# Mutating a helical minibinder against a Caballeronia NUDIX protein

The target was a NUDIX domain-containing protein from an unclassified Caballeronia, and the sequence used may represent one domain of it.

Target sequence: MRVRATVLVVRHDAVLLVRQRGGPWYLPGGEVRHNELVMAAAIRELHEGTGAEASAAAFMWQHVSAQHLHHVFRVAIPADARLFTNPGQGVDEVRWVNIPLLHTMPVTPGTKAILARAAGINGSVGRAPPWANKGFGAGRPADF

Starting binder, a 72-residue minibinder with three helices: MAELTPEERREKIKGWIEGNKEHLEDVENDPEYKEEYLEYSRLIDSPKEAEENFKLNVKHLKEFIEYLEKKL

This is the structural model for those sequences.
């Protein structure tokens, strides 16, 4: 089973999603490289796919899909972060998607499952999990 | 778009490090933090999986702090 680092960036009621042209939307992320720490892969994949730097990161849980073991990280990015597509990495679009509108667009099954778990846990993907409320303190450029 | 000077970028990264270290202090030293985490995890995961996820939470946070420190 392949290992992926998968990144959840949330601001208010929106989540950061990416896609390849013509494809379904999915959470930023990718495979963990040989001799690469999973956290490093999460940060690298976020930056390569969207241009964003991580200012804070918290491991959430592991999620098993049909072909991958996802390590899911909640990641904060600076409020003034500029987002760029990177077609060389297979990302043609980057979008903040309002979570209530997710049902109106094609989203990969793995991303749907991860977002449903995040929403079920705290009633909204936009709210920090109980343990994250203590660590992402006031004054951060990151959301929550 | 104004680019940060090297010193401004270092100060920004130092702020990120400080905030993540405050989070780590809570994770390691606040028993209510761990109890709350485990209660939350048991809604979906077995007790064994919840303990493993908490260990990964701590491990990955330490790794992220080290990553940021190397950028200074």
């Amino acid at each position: 089973m392949r290992v992926r680092a998968t990144v959840l960036v949330v601001r208010h009621d929106a989540v950061l999603l990416v896609r390849q042209r013509g494809g379904p939307w999915y959470l930023p992320g990718g495979e963990v490289r040989h001799n690469e720490l999973v956290m490093a892969a999460a940060i690298r994949e976020l930056h390569e796919g969207t241009g964003a730097e991580a200012s804070a990161a918290a491991f959430m849980w592991q999620h098993v899909s049909a072909q991958h073991l996802h390590h899911v990280f909640r990641v904060a990015i600076p409020a003034d972060a500029r987002l760029f597509t990177n077609p060389g990495q297979g990302v043609d679009e980057v979008r903040w998607v309002n979570i209530p509108l997710l049902h109106t667009m094609p989203v990969t099954p793995g991303t749907k499952a991860i977002l449903a778990r995040a929403a079920g846990i705290n009633g909204s993907v936009g709210r920090a999990p109980p343990w994250a409320n203590k660590g992402f303190g006031a004054g951060r450029p990151a959301d929550f | 778009m104004a680019e940060l000077t090297p010193e401004e970028r270092r100060e920004k990264i130092k702020g990120w490090i400080e905030g993540n270290k405050e989070h780590l202090e809570d994770v390691e030293n606040d028993p209510e933090y761990k109890e709350e985490y485990l209660e939350y995890s048991r809604l979906i995961d077995s007790p064994k999986e919840a303990e493993e996820n908490f260990k990964l939470n701590v491990k990955h946070l330490k790794e992220f702090i080290e990553y940021l420190e190397k950028k200074l």

The site centered on a target strand running from Ser55 to Gln62. Binder helix 3 lay against this strand and the neighboring target residues Met39, Ile43 and Phe73. Helix 2 faced the target's Arg117, Ile121, Pro130 and Trp131, while helix 1 stretched from the target's Glu53 and Pro78 to Gly135.

Nothing was measured in a lab: all structures were computed, and each effect was judged from the modelled interface. A script chose the mutations, and each design was built on and compared with the parent, the best design up to that point.

## Helices 2 and 3 around the central strand

The first design carried I44F in helix 2, and predicted affinity fell sharply. Like the isoleucine before it, the phenylalanine rested against the target's Arg117 and Ile121, but the binder moved. Its Arg9 and Lys12 lost their salt bridges to the target's Glu53 and Asp80. In this background, the larger ring may have fitted only at the expense of distant contacts. The starting design remained the parent.

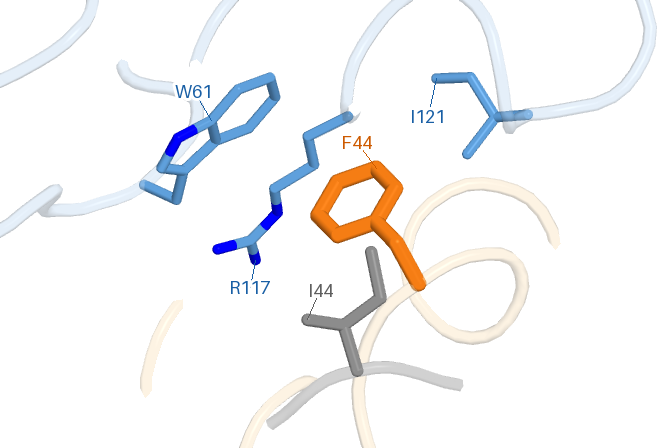
I44F beside target Trp61, Arg117 and Ile121, with the old side chain gray, the new one orange and target residues blue. Throughout, dashed lines are the polar contacts of just the one model drawn; only those that persist from model to model count as bonds in the text.

G19N and H60Y together were favored by the calculation and became the new parent. In helix 3, His60 had touched the target's Phe59 and Phe73. Tyr60 kept both, reached Val38, Met39 and His71, and hydrogen-bonded to His71. A longer aromatic side chain with a polar tip plausibly suits this mostly hydrophobic patch with a histidine at its edge. Binder Asn19 only grazed target Arg140, so the contacts pointed to the tyrosine, although neither mutation was tested alone.

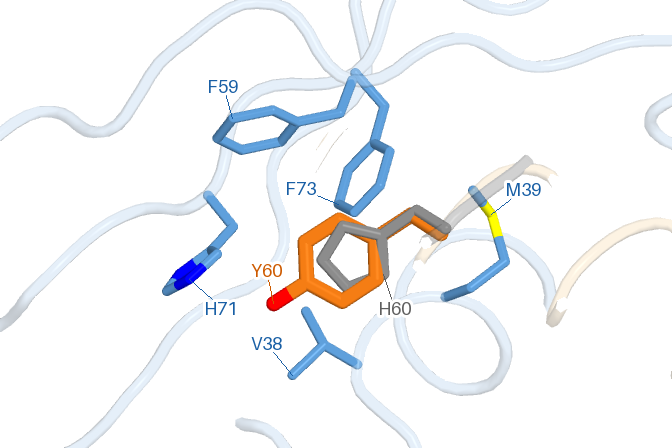
H60Y among target Val38, Met39, Phe59, His71 and Phe73.

Combining D26L, E32Q, Y40E and L56A lowered predicted affinity. On the binder, Leu26 settled against target Lys134, and position 32 stayed clear of the target. Tyr40 had covered the target's Pro129, Pro130 and Trp131, whereas glutamate met Ile121 and Pro130, putting a charge on a nonpolar surface. Binder Ala56 fell short of target Gln62. Either loss could have contributed, and the design was dropped.

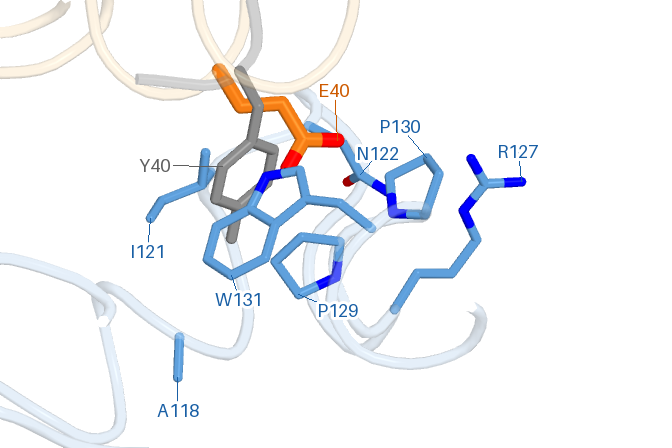
Y40E with target Ala118, Ile121, Asn122, Arg127, Pro129, Pro130 and Trp131.

L56A alone was predicted to be very damaging. The leucine in helix 3 had spanned the target's Phe59 and Gln62, while alanine retained only Phe59. Binder Tyr37 also lost its hydrogen bond to the backbone of target Met60. Leucine's bulk probably helped seat the binder on the strand. The contacts did not explain why this mutation cost more alone than in the previous combination.

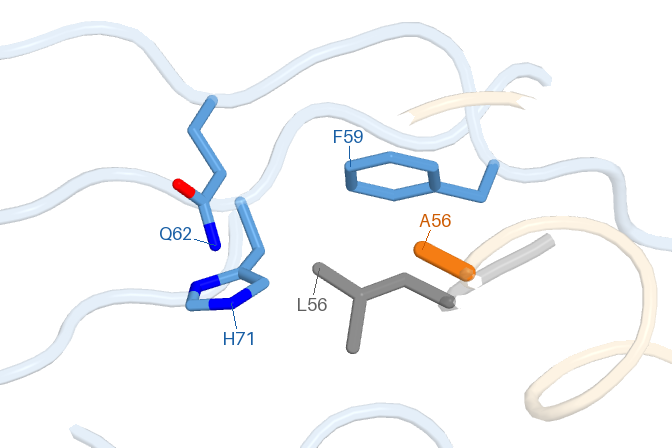
L56A next to target Phe59, Gln62 and His71.

With Y37F in helix 2, predicted affinity rose, and this design became the parent. The ring stayed against target Trp131, but removing the hydroxyl ended the hydrogen bond to the target's Met60 backbone. A partly buried hydroxyl must repay the cost of leaving water, and this one may not have done so.

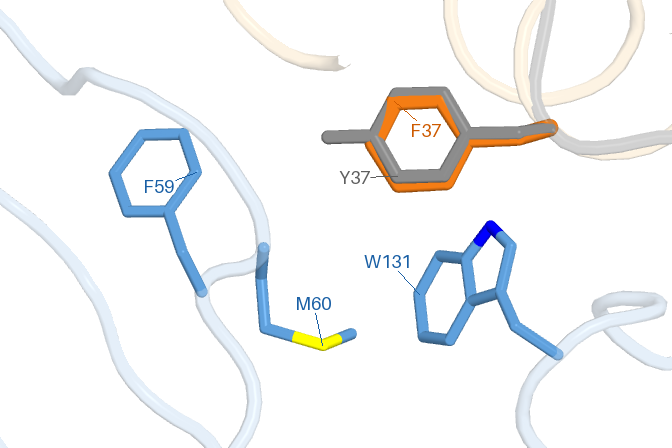
Y37F near target Phe59, Met60 and Trp131.

The calculation strongly disfavored H23W with Y60H. In helix 1, position 23 exchanged target Gly135 for Lys134. Restoring histidine at binder position 60 gave up the target's Met39 and His71, including the hydrogen bond. The binder also slid, and its Trp16 left target Ser55 and Pro78. This was consistent with a useful role for Tyr60, though the bulky tryptophan could share the blame.

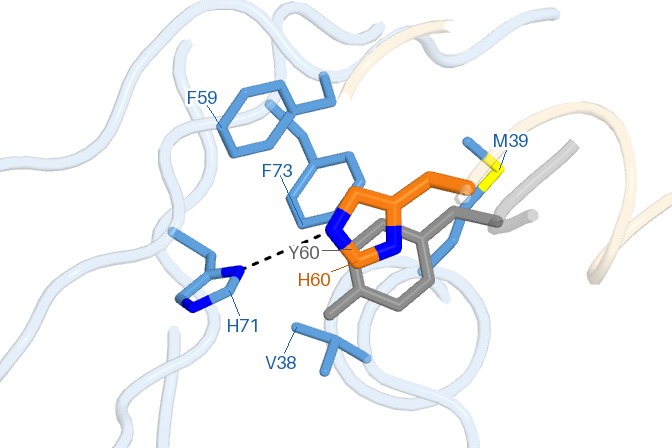
Y60H with target Val38, Met39, Phe59, His71 and Phe73.

F64I, further along helix 3, caused a large fall in predicted affinity. The phenylalanine had lain between the target's Met39 and Ile43 and the stretch from Ala54 to Ala57. Isoleucine no longer reached Ala54 or Ser55, and binder Asp30 lost its salt bridge with target Lys134. Hydrophobicity alone seemed insufficient here: the small target side chains probably leave a space that a flat ring fills better than a short, branched chain.

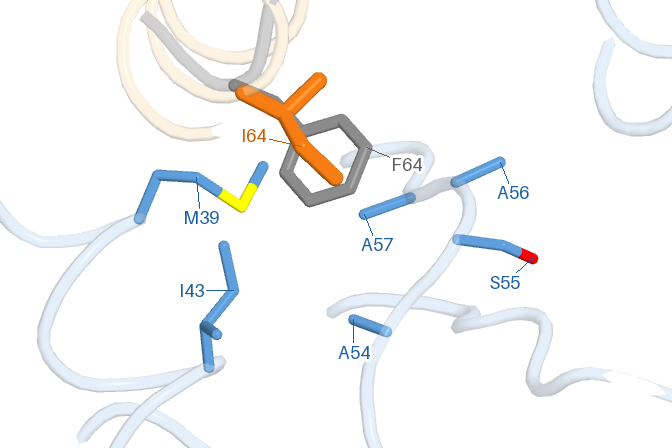
F64I amid target Met39, Ile43, Ala54, Ser55, Ala56 and Ala57.

E18K, H23W, E39Q and Y60H together were also heavily disfavored. Binder positions 18 and 39 made no lasting target contact before or after. The binder's Trp23 now lay against target Pro129 and Pro130, and its His60 again missed target Met39 and His71 as the whole binder moved. The two added surface mutations did not rescue the pair, and the Y37F design stayed the parent.

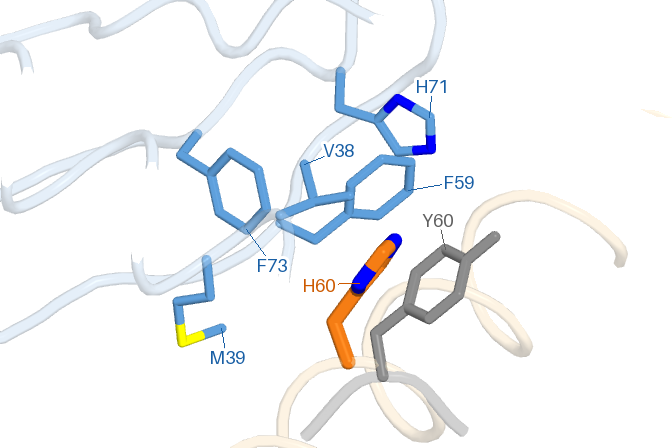
Y60H with target Val38, Met39, Phe59, His71 and Phe73, the old binder being laid onto the new pose.

## The rim of the site and the helix 1 face

E36W in helix 2 sent predicted affinity steeply down. Glutamate had touched only target Pro130. Tryptophan reached the target's Met60 and Arg127 through Pro130, and hydrogen-bonded to the backbone of Arg127 and Ala128. However, the binder was repositioned, with its Arg9 parting from target Glu53 and its Trp16 from target Ser55 and Pro78. The richer local contacts apparently came at the cost of the overall fit.

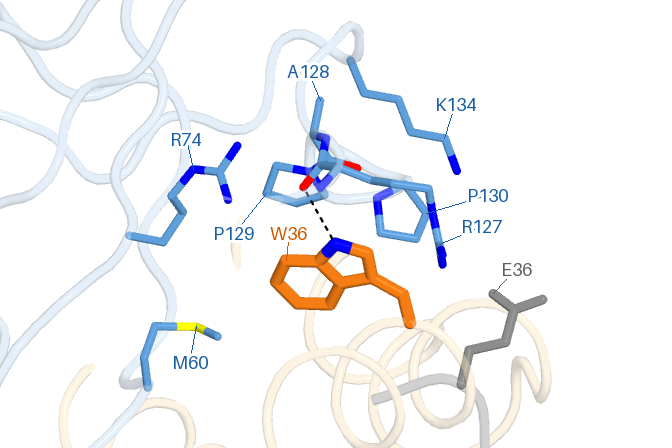
E36W with target Met60, Arg74, Arg127, Ala128, Pro129, Pro130 and Lys134.

A design with K12I, Y33A, S41A and L68Y was predicted to be damaging. Binder positions 12 and 41 lost faint contacts, and position 33 lost its packing against target Trp131. At the end of helix 3, Tyr68 reached target Ile43 and hydrogen-bonded to the Ala54 backbone, where leucine had only brushed the strand. The salt bridge from binder Asp30 to target Lys134 also disappeared. No single mutation could be held responsible, and none was kept.

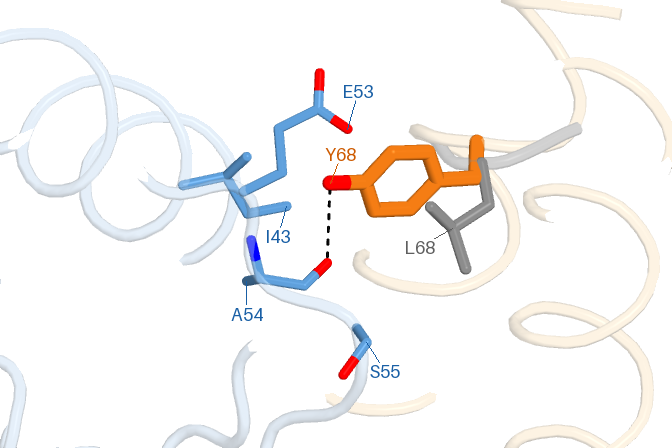
L68Y beside target Ile43, Glu53, Ala54 and Ser55.

N19E was predicted to be tolerated, with essentially no change. The asparagine in helix 1 had no persistent partner in this parent, and glutamate only skimmed the target's Phe136, Gly137 and Ala138. The position was probably exposed enough to accept a charge. The parent kept Asn19.

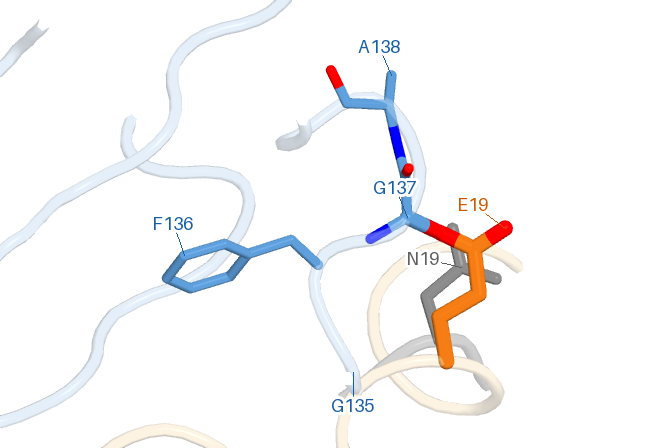
N19E near target Gly135, Phe136, Gly137 and Ala138.

Predicted affinity dropped far below the parent's with N20Y, H23M, L56H and F64W. Binder Asn20 had hydrogen-bonded to the target's Ser55 backbone, but tyrosine turned to Phe136 and Ala138. Binder Met23 moved from target Gly135 to Trp131 and Phe136, and binder His56 missed target Gln62. The binder's Trp64 abandoned the target's Ala54 to Ala57 stretch, gaining Ala40, Pro141 and Phe144. The binder had shifted, perhaps because the larger rings could not fit against the strand.

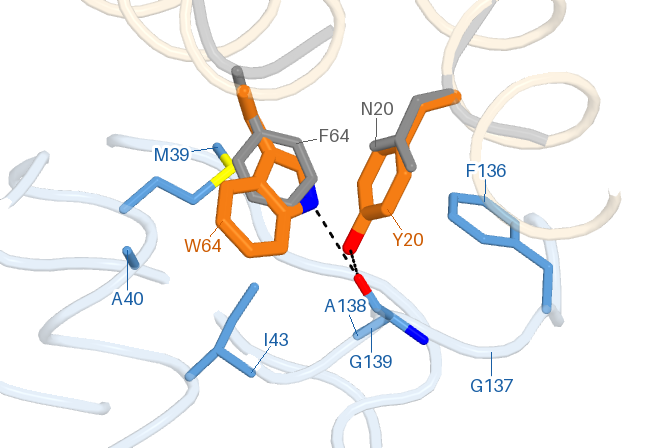
F64W and N20Y with target Met39, Ala40, Ile43, Phe136, Gly137, Ala138 and Gly139, the old binder being laid onto the new pose.

N20H, S41Q, I44F and N57Y together were predicted to be advantageous, and all passed into the new parent. Binder His20 traded the backbone hydrogen bond at target Ser55 for one at Ala57, kept Ala56 and added Phe136. Binder Gln41, longer than serine, hydrogen-bonded to the target's Met60 backbone, the partner given up in Y37F. Binder Tyr57 replaced a hydrogen bond to the target's Phe59 backbone with packing against Ala58, Phe59 and Trp131, plausibly linking the strand to the adjacent helix.

Binder Phe44 added target Gly120 to Arg117 and Ile121. Since I44F alone had been strongly disfavored in the starting design, the other changes may have accommodated it or simply outweighed it. The gain could be assigned only to the set.

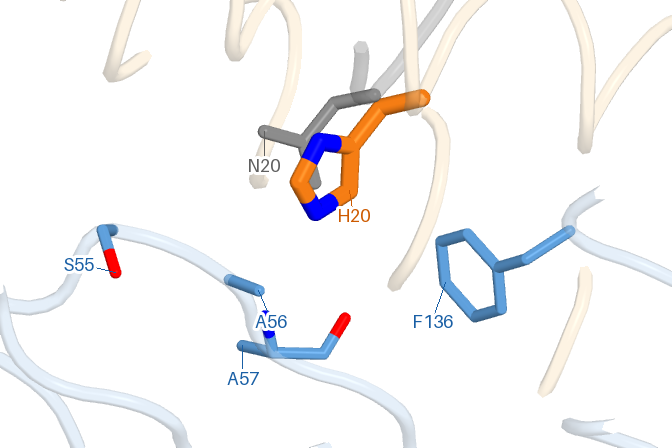
N20H with target Ser55, Ala56, Ala57 and Phe136.

## The Trp131 region and the helix 3 face

Y33R with F37I, both in helix 2, produced a steep decline in predicted affinity. Tyr33 had lain against target Gly135, whereas arginine brought its positive charge close to target Lys134. Binder Ile37 still touched target Trp131 but offered no aromatic face, and binder Phe44 lost target Gly120. Charge repulsion and poorer packing were both plausible causes.

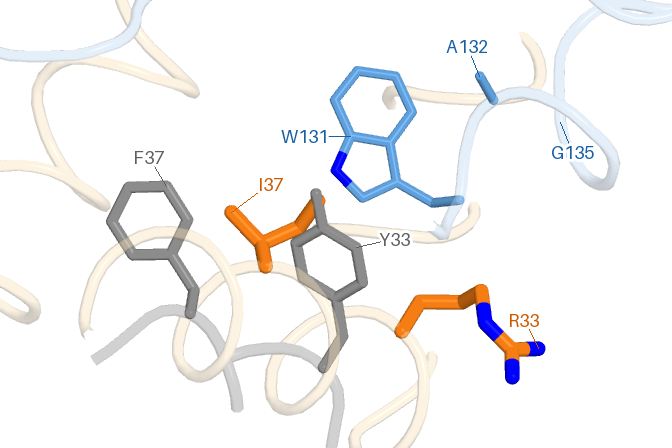
Y33R and F37I with target Trp131, Ala132 and Gly135.

Y60L with F64W was strongly disfavored, and the model could not place the binder reliably. No new contacts could therefore be read. The mutations removed the tyrosine that hydrogen-bonded to target His71 and enlarged the ring beside target Met39 and Ile43, and either could have upset the seating of helix 3.

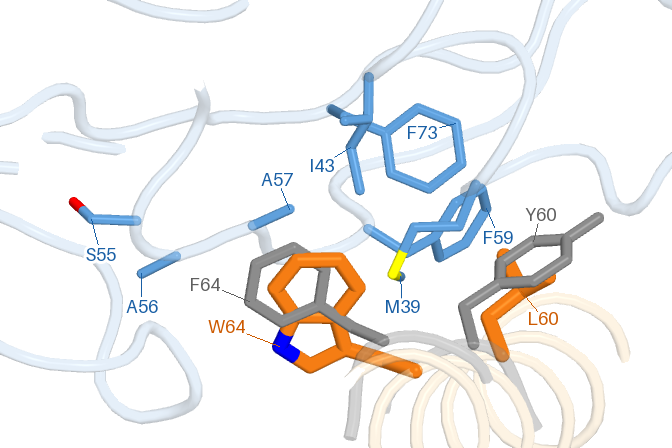
F64W and Y60L with target Met39, Ile43, Ser55, Ala56, Ala57, Phe59 and Phe73.

Y33T with E49K left predicted affinity about level. Binder Thr33 gave up target Gly135 and just brushed Trp131, while binder Lys49 came lightly against target Gln62. The binder's His20 and His23 left target Phe136 for nearby residues. This edge seemed able to rearrange at little net cost, and the parent was retained.

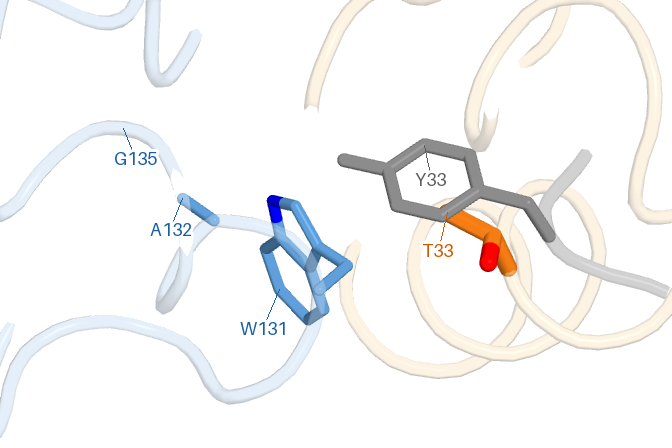
Y33T near target Trp131, Ala132 and Gly135.

N19F, Q41E, F44Q and F64M together were predicted to be severely damaging, leaving no trustworthy binding arrangement. In the parent, binder Asn19 and Gln41 had hydrogen-bonded to the backbone of target Gly139 and Met60. Phenylalanine cannot make such a side-chain bond, and glutamate cannot donate one. The design also lost the rings facing target Ile121 and Met39, so the cause could not be narrowed down.

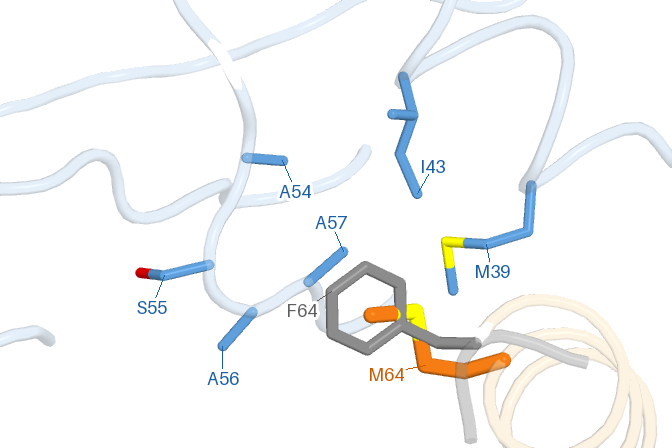
F64M with target Met39, Ile43, Ala54, Ser55, Ala56 and Ala57.

Y33T paired with E39K was neutral in the calculation and was not carried forward. Binder Thr33 made only glancing contact with target Lys134, and binder position 39 remained away from the target with either charge. This again suggested that position 33 did not need a ring in this parent.

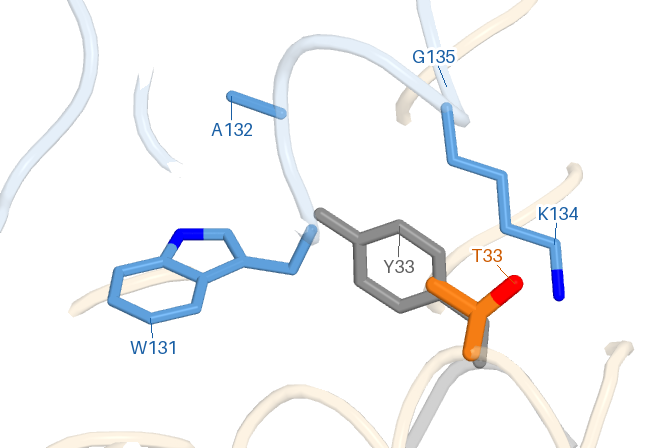
Y33T with target Trp131, Ala132, Lys134 and Gly135.

With E36M, F37M, Y57F and F64L, predicted affinity fell a long way, and no dependable model of the complex emerged. Methionine could not preserve the salt bridge from binder Glu36 to target Lys134. The binder also lost its rings at positions 37 and 64 and its hydroxyl at 57. The result fitted the earlier preference for Phe64 without isolating it.

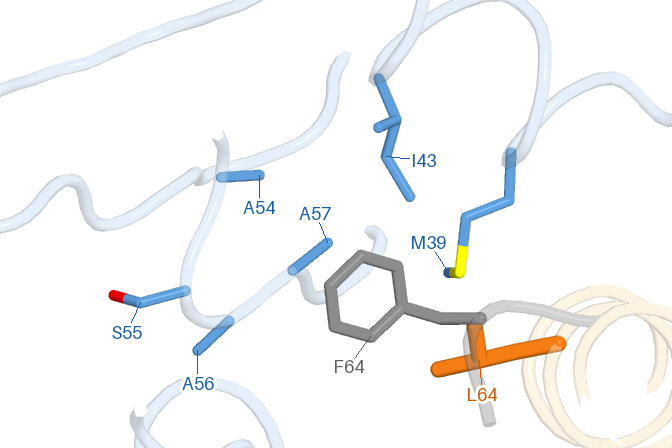
F64L with target Met39, Ile43, Ala54, Ser55, Ala56 and Ala57.

## What the target asked of a binder

The best design overall carried G19N, N20H, Y37F, S41Q, I44F, N57Y and H60Y. Its predicted affinity was far above that of the starting design, and its interface was modelled with confidence.

Final sequence: MAELTPEERREKIKGWIENHKEHLEDVENDPEYKEEFLEYQRLFDSPKEAEENFKLYVKYLKEFIEYLEKKL

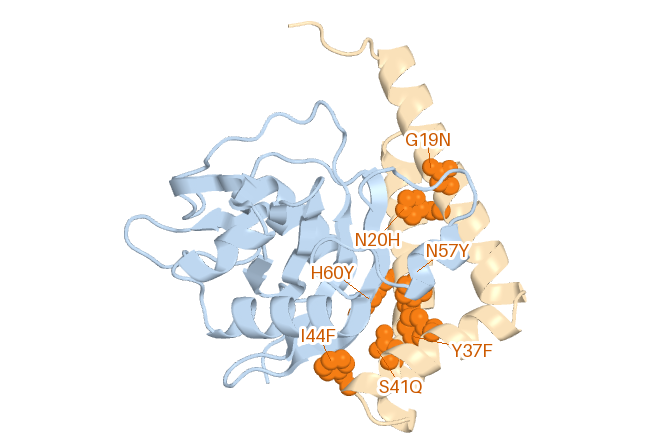
The final complex, with the target pale blue, the binder pale orange and the side chains that differ from the start as orange spheres.

The predictions favored a close hydrophobic and aromatic fit along the target's central strand. Single mutations gave the clearest support to three binder residues: Phe64 between target Met39, Ile43 and the strand, Leu56 across target Phe59 and Gln62, and Phe37, in preference to tyrosine, against target Trp131. Combined mutations supported binder Tyr60 reaching target His71, and Tyr40 and Tyr57 flanking target Trp131. Binder His20 and Gln41, both able to bond to the strand's backbone, were favored as part of a set, and Phe44 only within that set.

At the edges, the favored design paired binder Arg9 with target Glu53, binder Asp45 with target Arg117, and binder Glu32 and Glu36 with target Lys134. Binder positions 19, 33, 39 and 49 accepted the polar replacements N19E, Y33T, E39K and E49K with little predicted change.

The calculations argued against trimming binder Leu56 to alanine or replacing Phe64, and against tryptophan at position 36. From combinations only, they also cautioned against tryptophan at 23 and arginine at 33, near target Lys134. Above all, they disfavored new contacts that came with a displaced binder, particularly when its Trp16 lost the target's Pro78.